User: What chemical problem does this site pose? The target is a type II toxin-antitoxin system RelE/ParE family toxin from Rothia nasimurium, and the binder is a nanobody.

Target sequence: MSASSWSLIYDKDCIKALKKLDKPTRRRIMDALDWLASSPTPQAHCKALTGEFTGLWRYRIGNYRVILDLDQGELIIIALNAGHRSKIYR

Starting nanobody: QVQLQESGGGLVQAGGSLRLSCAASGTDKIIPYMGWYRQAPGKERELVAGILFDGDTNYADSVKGRFTISRDNAKNTVYLQMNSLKPEDTAVYYCAVPRTYKGLEVEDIRYWGQGTQVTVSS

The two are predicted to dock like this:
């Protein structure tokens, strides 16, 4: 029986955003994403987006937000972008 | 589907050097952690070295100072420079991608390469 764990990969935009953060903040976000990927149903911890972002998800980590694509067929979480809550949709 | 393709293994005299490469294909995204594991005959597979996308590395105590891991994020390629090789380093070396960057036990690995043999003669 396979684990219900998901894999994490990151888009270039997300990597760029994370590298701009100080290291403790970057690791906090990455640790939270690891926790999410270890959940059998990551969707339960995320908000489904609407409008031009329909089909994507948002995960909240303190004052930061990560935009996700959840590939249920492959059990892959793709972290598309990350940022402070006031900047994430720019 | 991520696929890992390894190269660079071979036979080398003790004290010599080899450089392993592993290219990940099947995605245009950045894999946050890539690592090298090895398995000697009759032994369990063990972590040798790993590297995060931001350059942080970790090494098994037995290889510190002799092995250097590096990566090219744009190519999703990881390299292992192995210097001052010893007969104890003889093993099949596997490129690996875990599900998450902190899950580094063998059962936490999502994708394995085919393995490349490194043989160090005395």
């Amino acid at each position: 029986m396979s684990a219900s764990s998901w894999s994490l990969i990151y888009d270039k935009d997300c990597i760029k955003a994370l590298k701009k953060l100080d290291k403790p903040t970057r690791r906090r976000i990455m640790d939270a994403l690891d926790w999410l990927a270890s959940s059998p149903t990551p969707q339960a911890h995320c908000k489904a987006l609407t409008g031009e972002f329909t089909g994507l998800w948002r995960y909240r980590i303190g004052n930061y937000r990560v935009i996700l694509d959840l590939d249920q067929g492959e059990l892959i979480i793709i972290a598309l972008n990350a940022g402070h809550r006031s900047k994430i949709y720019r | 589907q991520v696929q890992l393709q390894e190269s660079g293994g071979g036979l080398v005299q003790a004290g010599g050097s080899l450089r392993l490469s592993c290219a990940a294909s099947g995605t245009d995204k950045i894999i946050p952690y890539m690592g090298w594991y090895r398995q000697a005959p009759g032994k369990e597979r063990e972590l040798v070295a790993g590297i995060l996308f931001d350059g942080d590395t970790n090494y098994a105590d037995s290889v510190k100072g002799r092995f250097t891991i590096s990566r090219d994020n744009a190519k999703n390629t990881v390299y292992l420079q192995m210097n001052s090789l010893k007969p104890e380093d003889t093993a099949v070396y596997y490129c690996a991608v875990p599900r998450t960057y902190k899950g580094l036990e063998v059962e936490d690995i999502r994708y394995w390469g085919q393995g490349t043999q490194v043989t160090v003669s005395s």

Advisor: The binder has to cover greasy side chains while satisfying charges of both signs. The target's helices present Ile15 and Met30 alongside basic Lys23, Arg26 and Arg27 and acidic Asp31 and Asp34, while a strand offers backbone hydrogen bonds at Leu8 and Tyr10. All structures and binding effects here are inferred by computation, not observed. Numbering is sequential along each chain, with no antibody scheme. Substitutions are always in the binder, and the partners named for them are the target's.

User: What do Lys29Phe, Pro32Leu and Tyr101Arg do? In CDR1, Lys29 forms a salt bridge with target Asp11 and Pro32 rests on Tyr10. In CDR3, Tyr101 lies along the helix and hydrogen-bonds to Asp31.

Advisor: Predicted affinity falls sharply, and no reliable binding arrangement emerges. Losing a charge pair and an aromatic ring together may explain it, but the effects cannot be separated.

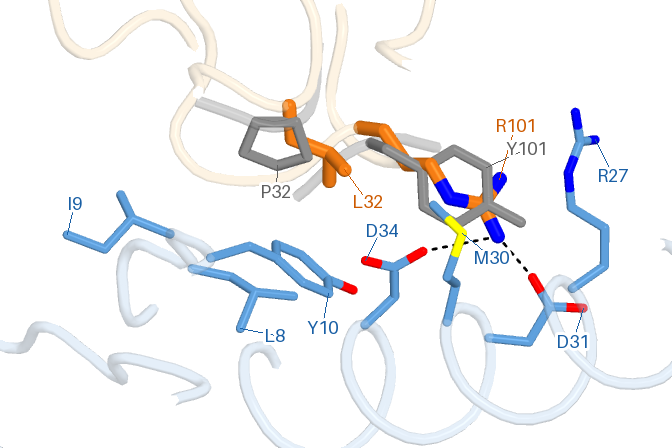
Tyr101Arg and Pro32Leu near target Tyr10, Asp31 and Asp34, with old side chains gray, new ones orange and target residues blue. Here and below, any dashes link polar atoms that lie close in one sampled model; the discussion ignores those that don't recur across predictions.

User: And Asp54Gln with Tyr101Phe? Asp54, in CDR2, pairs with target Arg26 and Arg27, and Tyr101 bonds to Asp31.

Advisor: Predicted binding is much weaker, with the nanobody's placement uncertain. Glutamine lacks the charge and phenylalanine the hydroxyl, so either could cost a polar anchor.

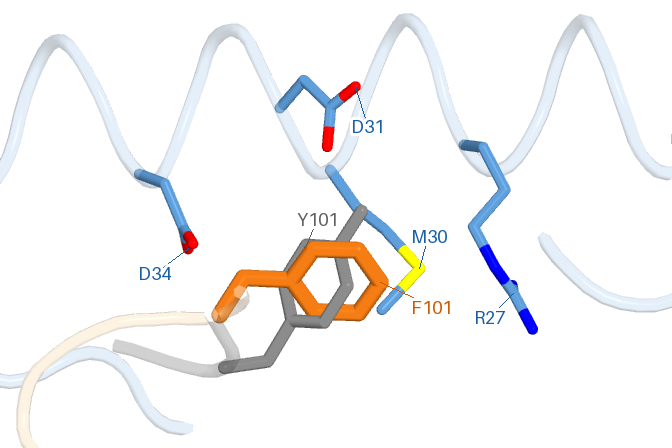
Tyr101Phe, overlaid on the earlier pose, beside target Arg27, Met30, Asp31 and Asp34.

User: What about Pro32Ser, Phe53Tyr and Asp54Ser? Pro32 touches target Tyr10, Asp54 the arginines, and Phe53 lies against Ile15, Leu18, Lys19, Arg26 and Met30.

Advisor: This is a far poorer predicted binder, without a dependable pose. Besides removing the charge, it brings a hydroxyl to a largely greasy patch, which may be unfavorable.

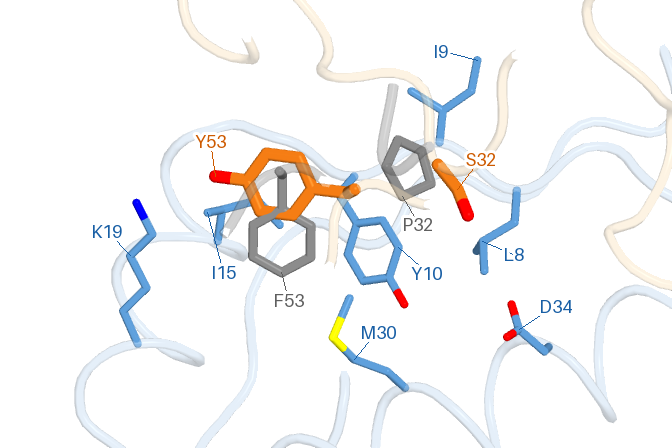
Phe53Tyr and Pro32Ser near target Tyr10, Ile15 and Met30.

User: How do Asp54Tyr, Arg99Gln and Tyr101Phe fare? Asp54 and Tyr101 hold the charged helix, while CDR3's Arg99 touches target Ser5 and pairs its backbone with Leu8.

Advisor: They are predicted to diminish binding greatly, leaving the complex unresolved. Glutamine could still make the backbone bond, so the lost carboxylate and hydroxyl are plausible suspects.

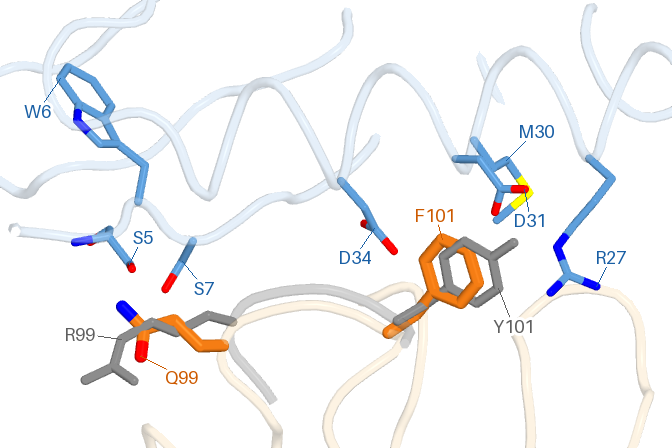
Tyr101Phe and Arg99Gln near target Ser5, Ser7, Asp31 and Asp34.

User: Consider Leu52Ile, Phe53Leu and Tyr111Thr. Leu52 grazes target Arg27 and Met30, Phe53 covers the greasy patch, and CDR3's Tyr111 brushes Ile76.

Advisor: Predicted affinity falls. Ile52 stays peripheral, Leu53 contacts Tyr10 and Met30, and Thr111 has no consistent partner. Binder Tyr33 gains Met30 and Asp34, but Arg99 loses its backbone bond to Leu8 and Gln1 its bond to Glu74. Loosening at the target's strand may outweigh the gains.

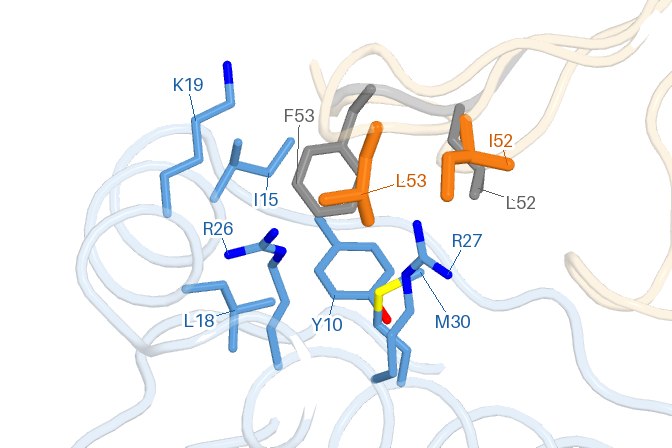
Phe53Leu and Leu52Ile near target Tyr10, Ile15, Arg27 and Met30.

User: What happens with Phe53Ile, Asp54Glu and Tyr101His? The old residues contact the target's greasy patch, arginines and Asp31, respectively.

Advisor: Binding is predicted to be far weaker, and no trustworthy pose appears. Glutamate preserves the charge, so its extra length or the neighboring changes in shape may be responsible.

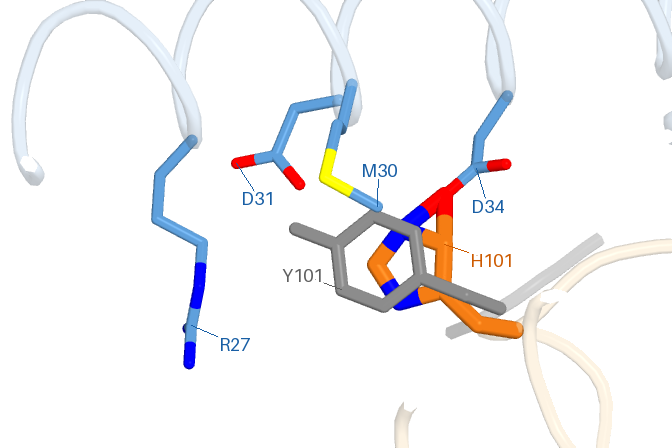
Tyr101His beside target Arg27, Met30, Asp31 and Asp34.

User: And Ile31Phe, Phe53Leu and Tyr101Ser? Ile31, in CDR1, has no steady partner, Phe53 covers target Ile15 and Met30, and Tyr101 bonds to Asp31 and Asp34.

Advisor: Predicted affinity rises, making this the running best, with all three substitutions carried forward. Leu53 fits against Tyr10, Ile15 and Met30, Ser101 hydrogen-bonds to Asp34, and Phe31 has no steady contact. Binder Lys29 gains Tyr10 and Arg99 gains Ser7, although Gln1 releases Glu74. Closer seating against the strand may help, but leucine alone cannot claim the credit, since it also appeared in a weaker predicted binder.

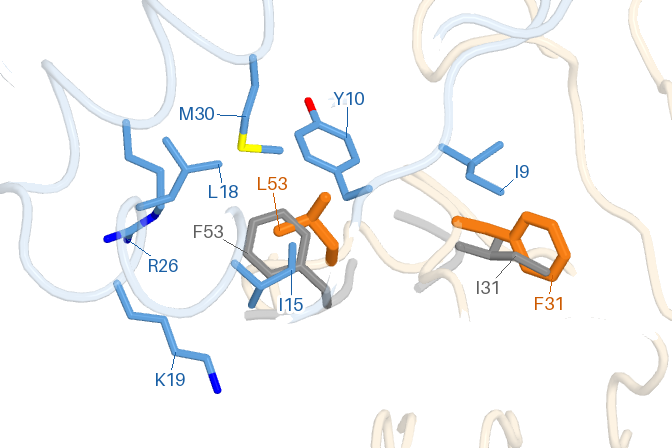
Phe53Leu and Ile31Phe near target Ile9, Tyr10, Ile15 and Met30.

User: What do Asp28Val and Ile30Asn do to that design? In CDR1, Asp28 skims target Lys12, while Ile30 touches Ile15 and pairs its backbone with Tyr10.

Advisor: Predicted affinity drops steeply, with no settled placement. Polar asparagine may suit Ile15 poorly and disturb the backbone pairing.

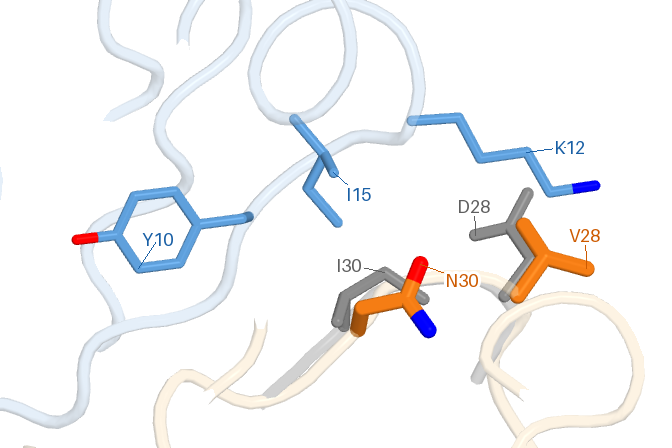
Ile30Asn and Asp28Val near target Tyr10, Lys12 and Ile15.

User: How about Asp28Ile, Ile30Met and Ser101Thr? Asp28 and Ile30 have those same partners, and Ser101 bonds to target Asp34.

Advisor: The result is a much poorer predicted binder whose pose is uncertain. Methionine is hydrophobic, so isoleucine's branched, strand-favoring shape may matter, although both designs altering Ile30 also remove Asp28's charge.

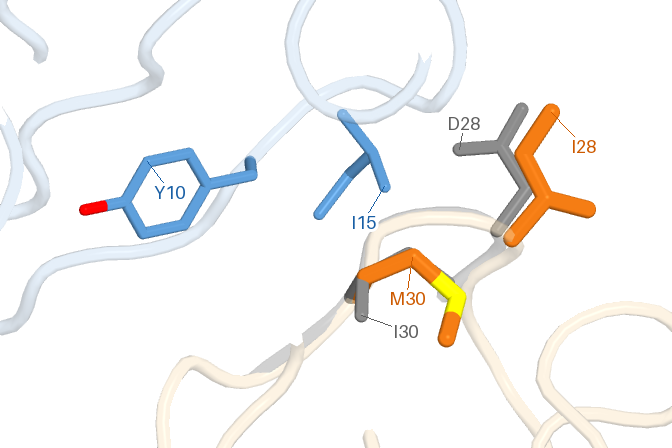
Ile30Met and Asp28Ile near target Tyr10 and Ile15.

User: And Leu52Trp with Arg110Phe? Leu52 grazes target Arg27. Arg110, in CDR3, bonds to Ser7, rests on Ile76 and forms a salt bridge with Glu74.

Advisor: Predicted binding is much weaker. Trp52 still only grazes Arg27, and Phe110 merely leans on Ser7. A phenyl ring cannot replace arginine's charge or hydrogen bonds, which probably explains much of the loss.

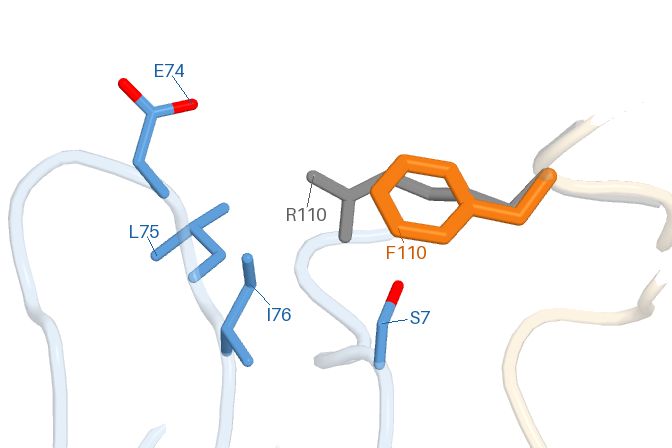
Arg110Phe beside target Ser7, Glu74, Leu75 and Ile76.

User: What about Leu53Met and Ser101Tyr? Leu53 contacts target Tyr10, Ile15 and Met30, and Ser101 bonds to Asp34.

Advisor: This pair is predicted to boost binding, and both enter the running best. Met53 keeps leucine's partners, perhaps fitting them more flexibly. The restored Tyr101 lies against Asp34 and hydrogen-bonds to Asp31 and the backbone of Met30 and Asp31. Binder Thr100 gains Ala37, while Asp54 gives up Arg26. A fuller grip on the helix is a plausible reason, though neither substitution is isolated.

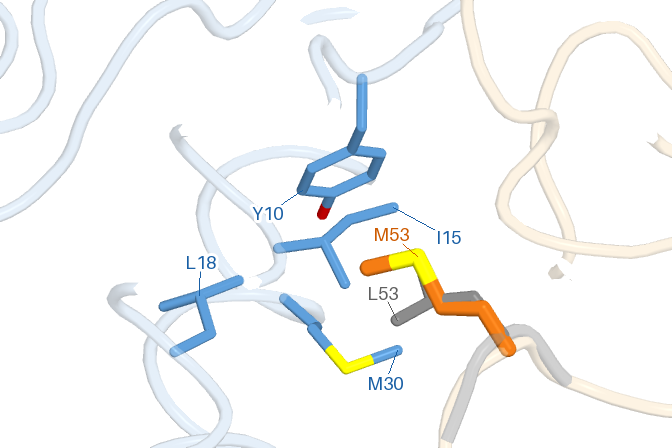
Leu53Met among target Tyr10, Ile15, Leu18 and Met30.

User: How do Tyr101Phe and Tyr111Thr compare? Tyr101 makes those helix bonds, and Tyr111 brushes target Ile76.

Advisor: Predicted affinity falls a long way. Phe101 still lies on Met30, Asp31 and Asp34 but loses the bonds to Met30 and Asp31, and Thr111 makes no steady contact. Binder Arg110 also loses its bonds to Glu74, though Asp54 regains Arg26. The missing hydroxyl may matter, but Tyr111Thr has now accompanied two predicted declines.

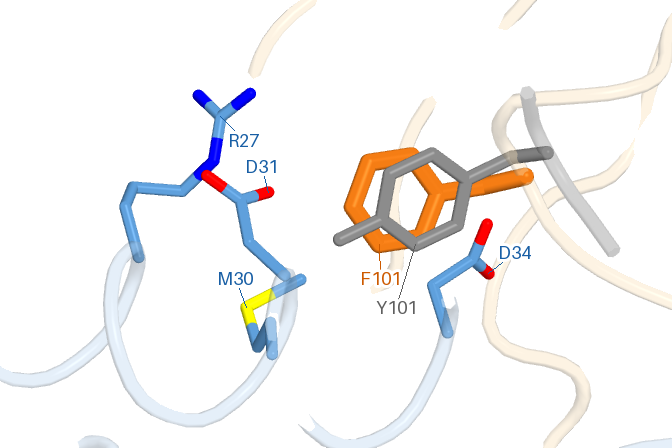
Tyr101Phe beside target Arg27, Met30, Asp31 and Asp34.

User: Consider Pro32Lys and Asp54Asn. Pro32 rests on target Leu8 and Tyr10, while Asp54 pairs with Arg27 and touches Met30.

Advisor: They make a far poorer predicted binder, with no convincing pose. Asparagine keeps the size but drops the charge, and lysine puts a flexible cation at a nonpolar contact. Either could be costly.

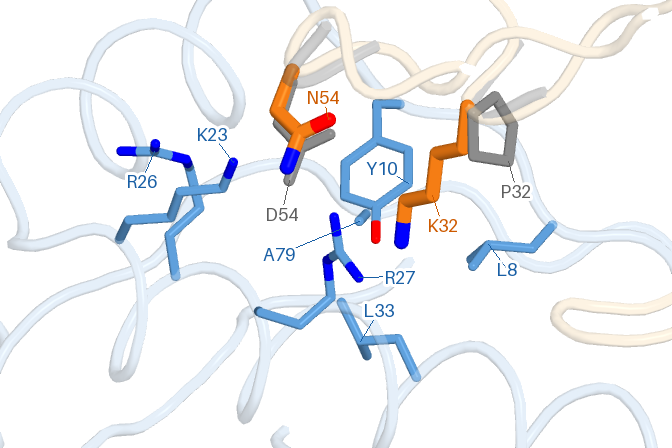
Pro32Lys and Asp54Asn, overlaid on the earlier pose, near target Leu8, Tyr10, Arg26 and Arg27.

User: And Asp28Tyr, Lys29Trp and Lys102Arg? Asp28 skims target Lys12. Lys29 lies over Ile9, Tyr10 and Ile78 and pairs with Asp11, and CDR3's Lys102 bonds through its backbone to Asp34.

Advisor: Predicted binding is weaker. Tyr28 hydrogen-bonds to Asp11, Trp29 reaches Leu80, and Arg102 adds contact with Asp34 and Trp35. However, the salt bridges from binder position 29 to Asp11 and from Arg110 to Glu74 disappear. The added bulk apparently does not repay them.

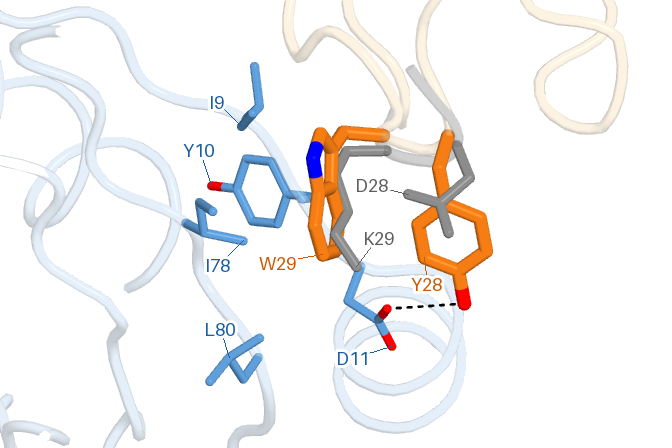
Lys29Trp and Asp28Tyr near target Ile9, Asp11, Ile78 and Leu80.

User: What do Phe31Leu, Asp54Arg and Tyr101Lys do? Phe31 now touches target Ile9, Asp54 pairs with Arg27, and Tyr101 bonds to Asp31.

Advisor: They are predicted to diminish binding severely, and the placement becomes unreliable. Arg54 would face the target's arginines, so repulsion is a likely contributor.

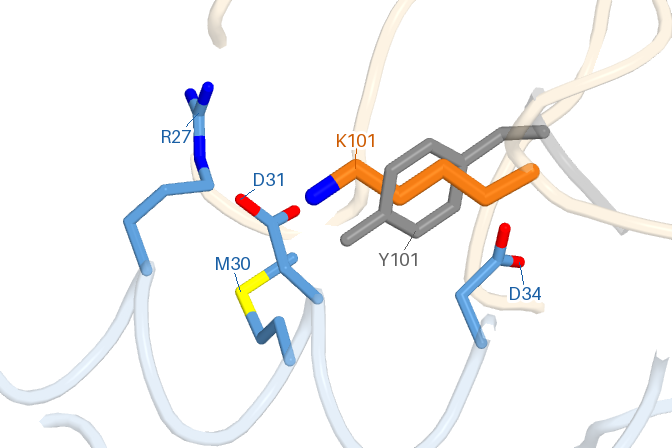
Tyr101Lys, overlaid on the earlier pose, beside target Arg27, Met30, Asp31 and Asp34.

User: How about Asp56Gly and Tyr101Arg? Asp56, in CDR2, pairs with target Lys23 and Arg27, and Tyr101 reaches Asp31 and Asp34.

Advisor: Predicted affinity drops greatly. Arg101 does form salt bridges with both aspartates, but Gly56 loses steady contact and binder Asp54 lets go of Arg27 and Met30. The new charge pairs seem unable to offset the release of the basic patch.

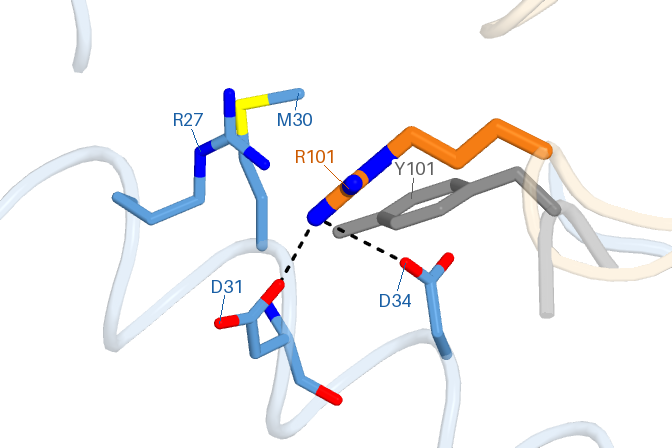
Tyr101Arg beside target Arg27, Met30, Asp31 and Asp34.

User: And Arg99Asn, Thr100Leu and Tyr101His? Arg99 follows the target strand at Ser5, Ser7 and Leu8, Thr100 nestles against Asp34, Ala37 and Ser38, and Tyr101 bonds to Asp31.

Advisor: Predicted binding is far weaker, with no well-defined complex. Changing consecutive residues may reshape CDR3, but there are no reliable contacts to show how.

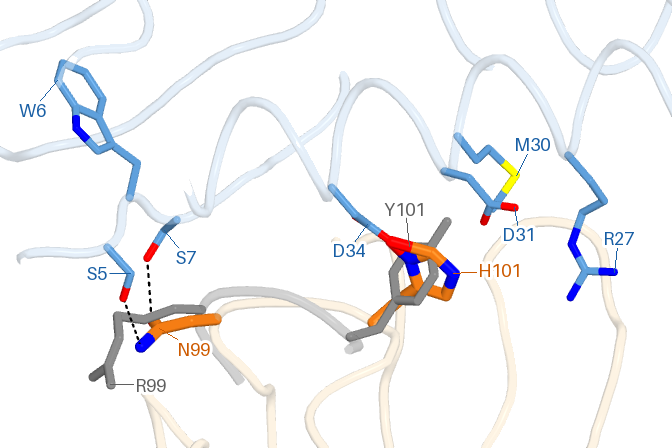
Tyr101His and Arg99Asn near target Ser5, Ser7, Asp31 and Asp34.

User: What about Leu52Met, Thr100Asp and Tyr101Gly? Leu52 grazes target Arg27 and Met30, while Thr100 and Tyr101 both lie against Asp34.

Advisor: This is a much poorer predicted binder, lacking a dependable pose. Asp100 could be repelled by Asp34, and glycine leaves no side chain to hydrogen-bond with the helix.

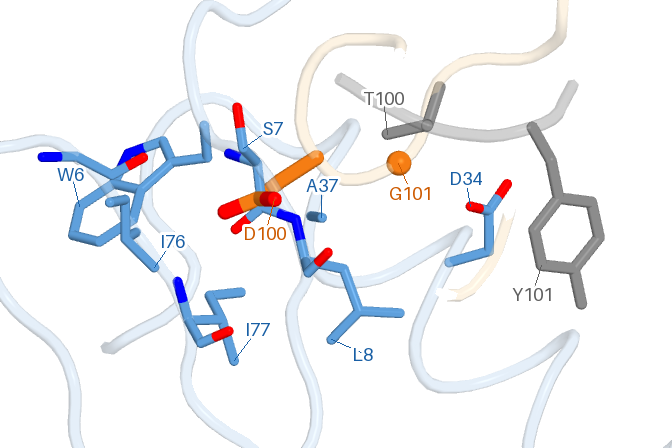
Tyr101Gly and Thr100Asp, overlaid on the earlier pose, near target Leu8, Asp34 and Ala37.

User: Which design is best overall?

Advisor: The one carrying Ile31Phe and Phe53Met, with position 101 back to tyrosine. Its predicted binding is much stronger than the starting nanobody's, and its interface is modelled with confidence.

Final nanobody: QVQLQESGGGLVQAGGSLRLSCAASGTDKIFPYMGWYRQAPGKERELVAGILMDGDTNYADSVKGRFTISRDNAKNTVYLQMNSLKPEDTAVYYCAVPRTYKGLEVEDIRYWGQGTQVTVSS

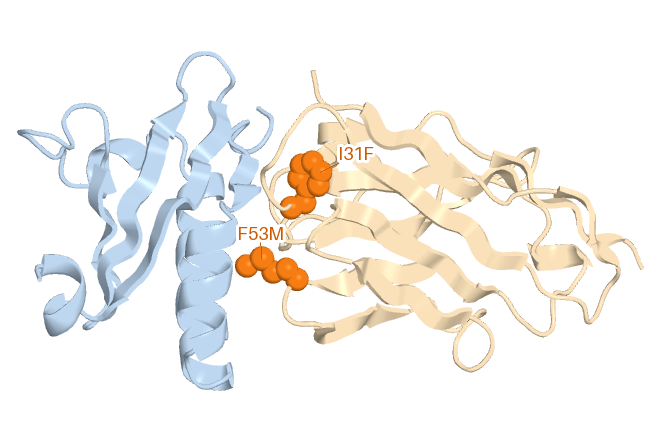
The whole final complex, with the target pale blue, the binder pale orange and side chains differing from the start as orange spheres.

User: What does this target want from a binder?

Advisor: The predictions favor backbone pairing with the target's strand through binder Ile30 and Arg99, with nonpolar Phe31 and Pro32 alongside. At binder position 53, they favor methionine, or possibly leucine, against target Tyr10, Ile15 and Met30.

Around that core they favor matched charges: binder Asp54 and Asp56 facing the target's basic patch at Lys23 and Arg27, Lys29 facing Asp11, and Arg110 facing Glu74. On the acidic stretch of helix, they favor small, neutral Thr100 and a hydroxyl-bearing residue at 101, with tyrosine in the best design and serine also tolerated.

They disfavor removing or reversing those charges, trading salt bridges for aromatic bulk, and replacing Ile30 or Tyr111. Because every design changes several residues at once, these preferences are inferences from combinations.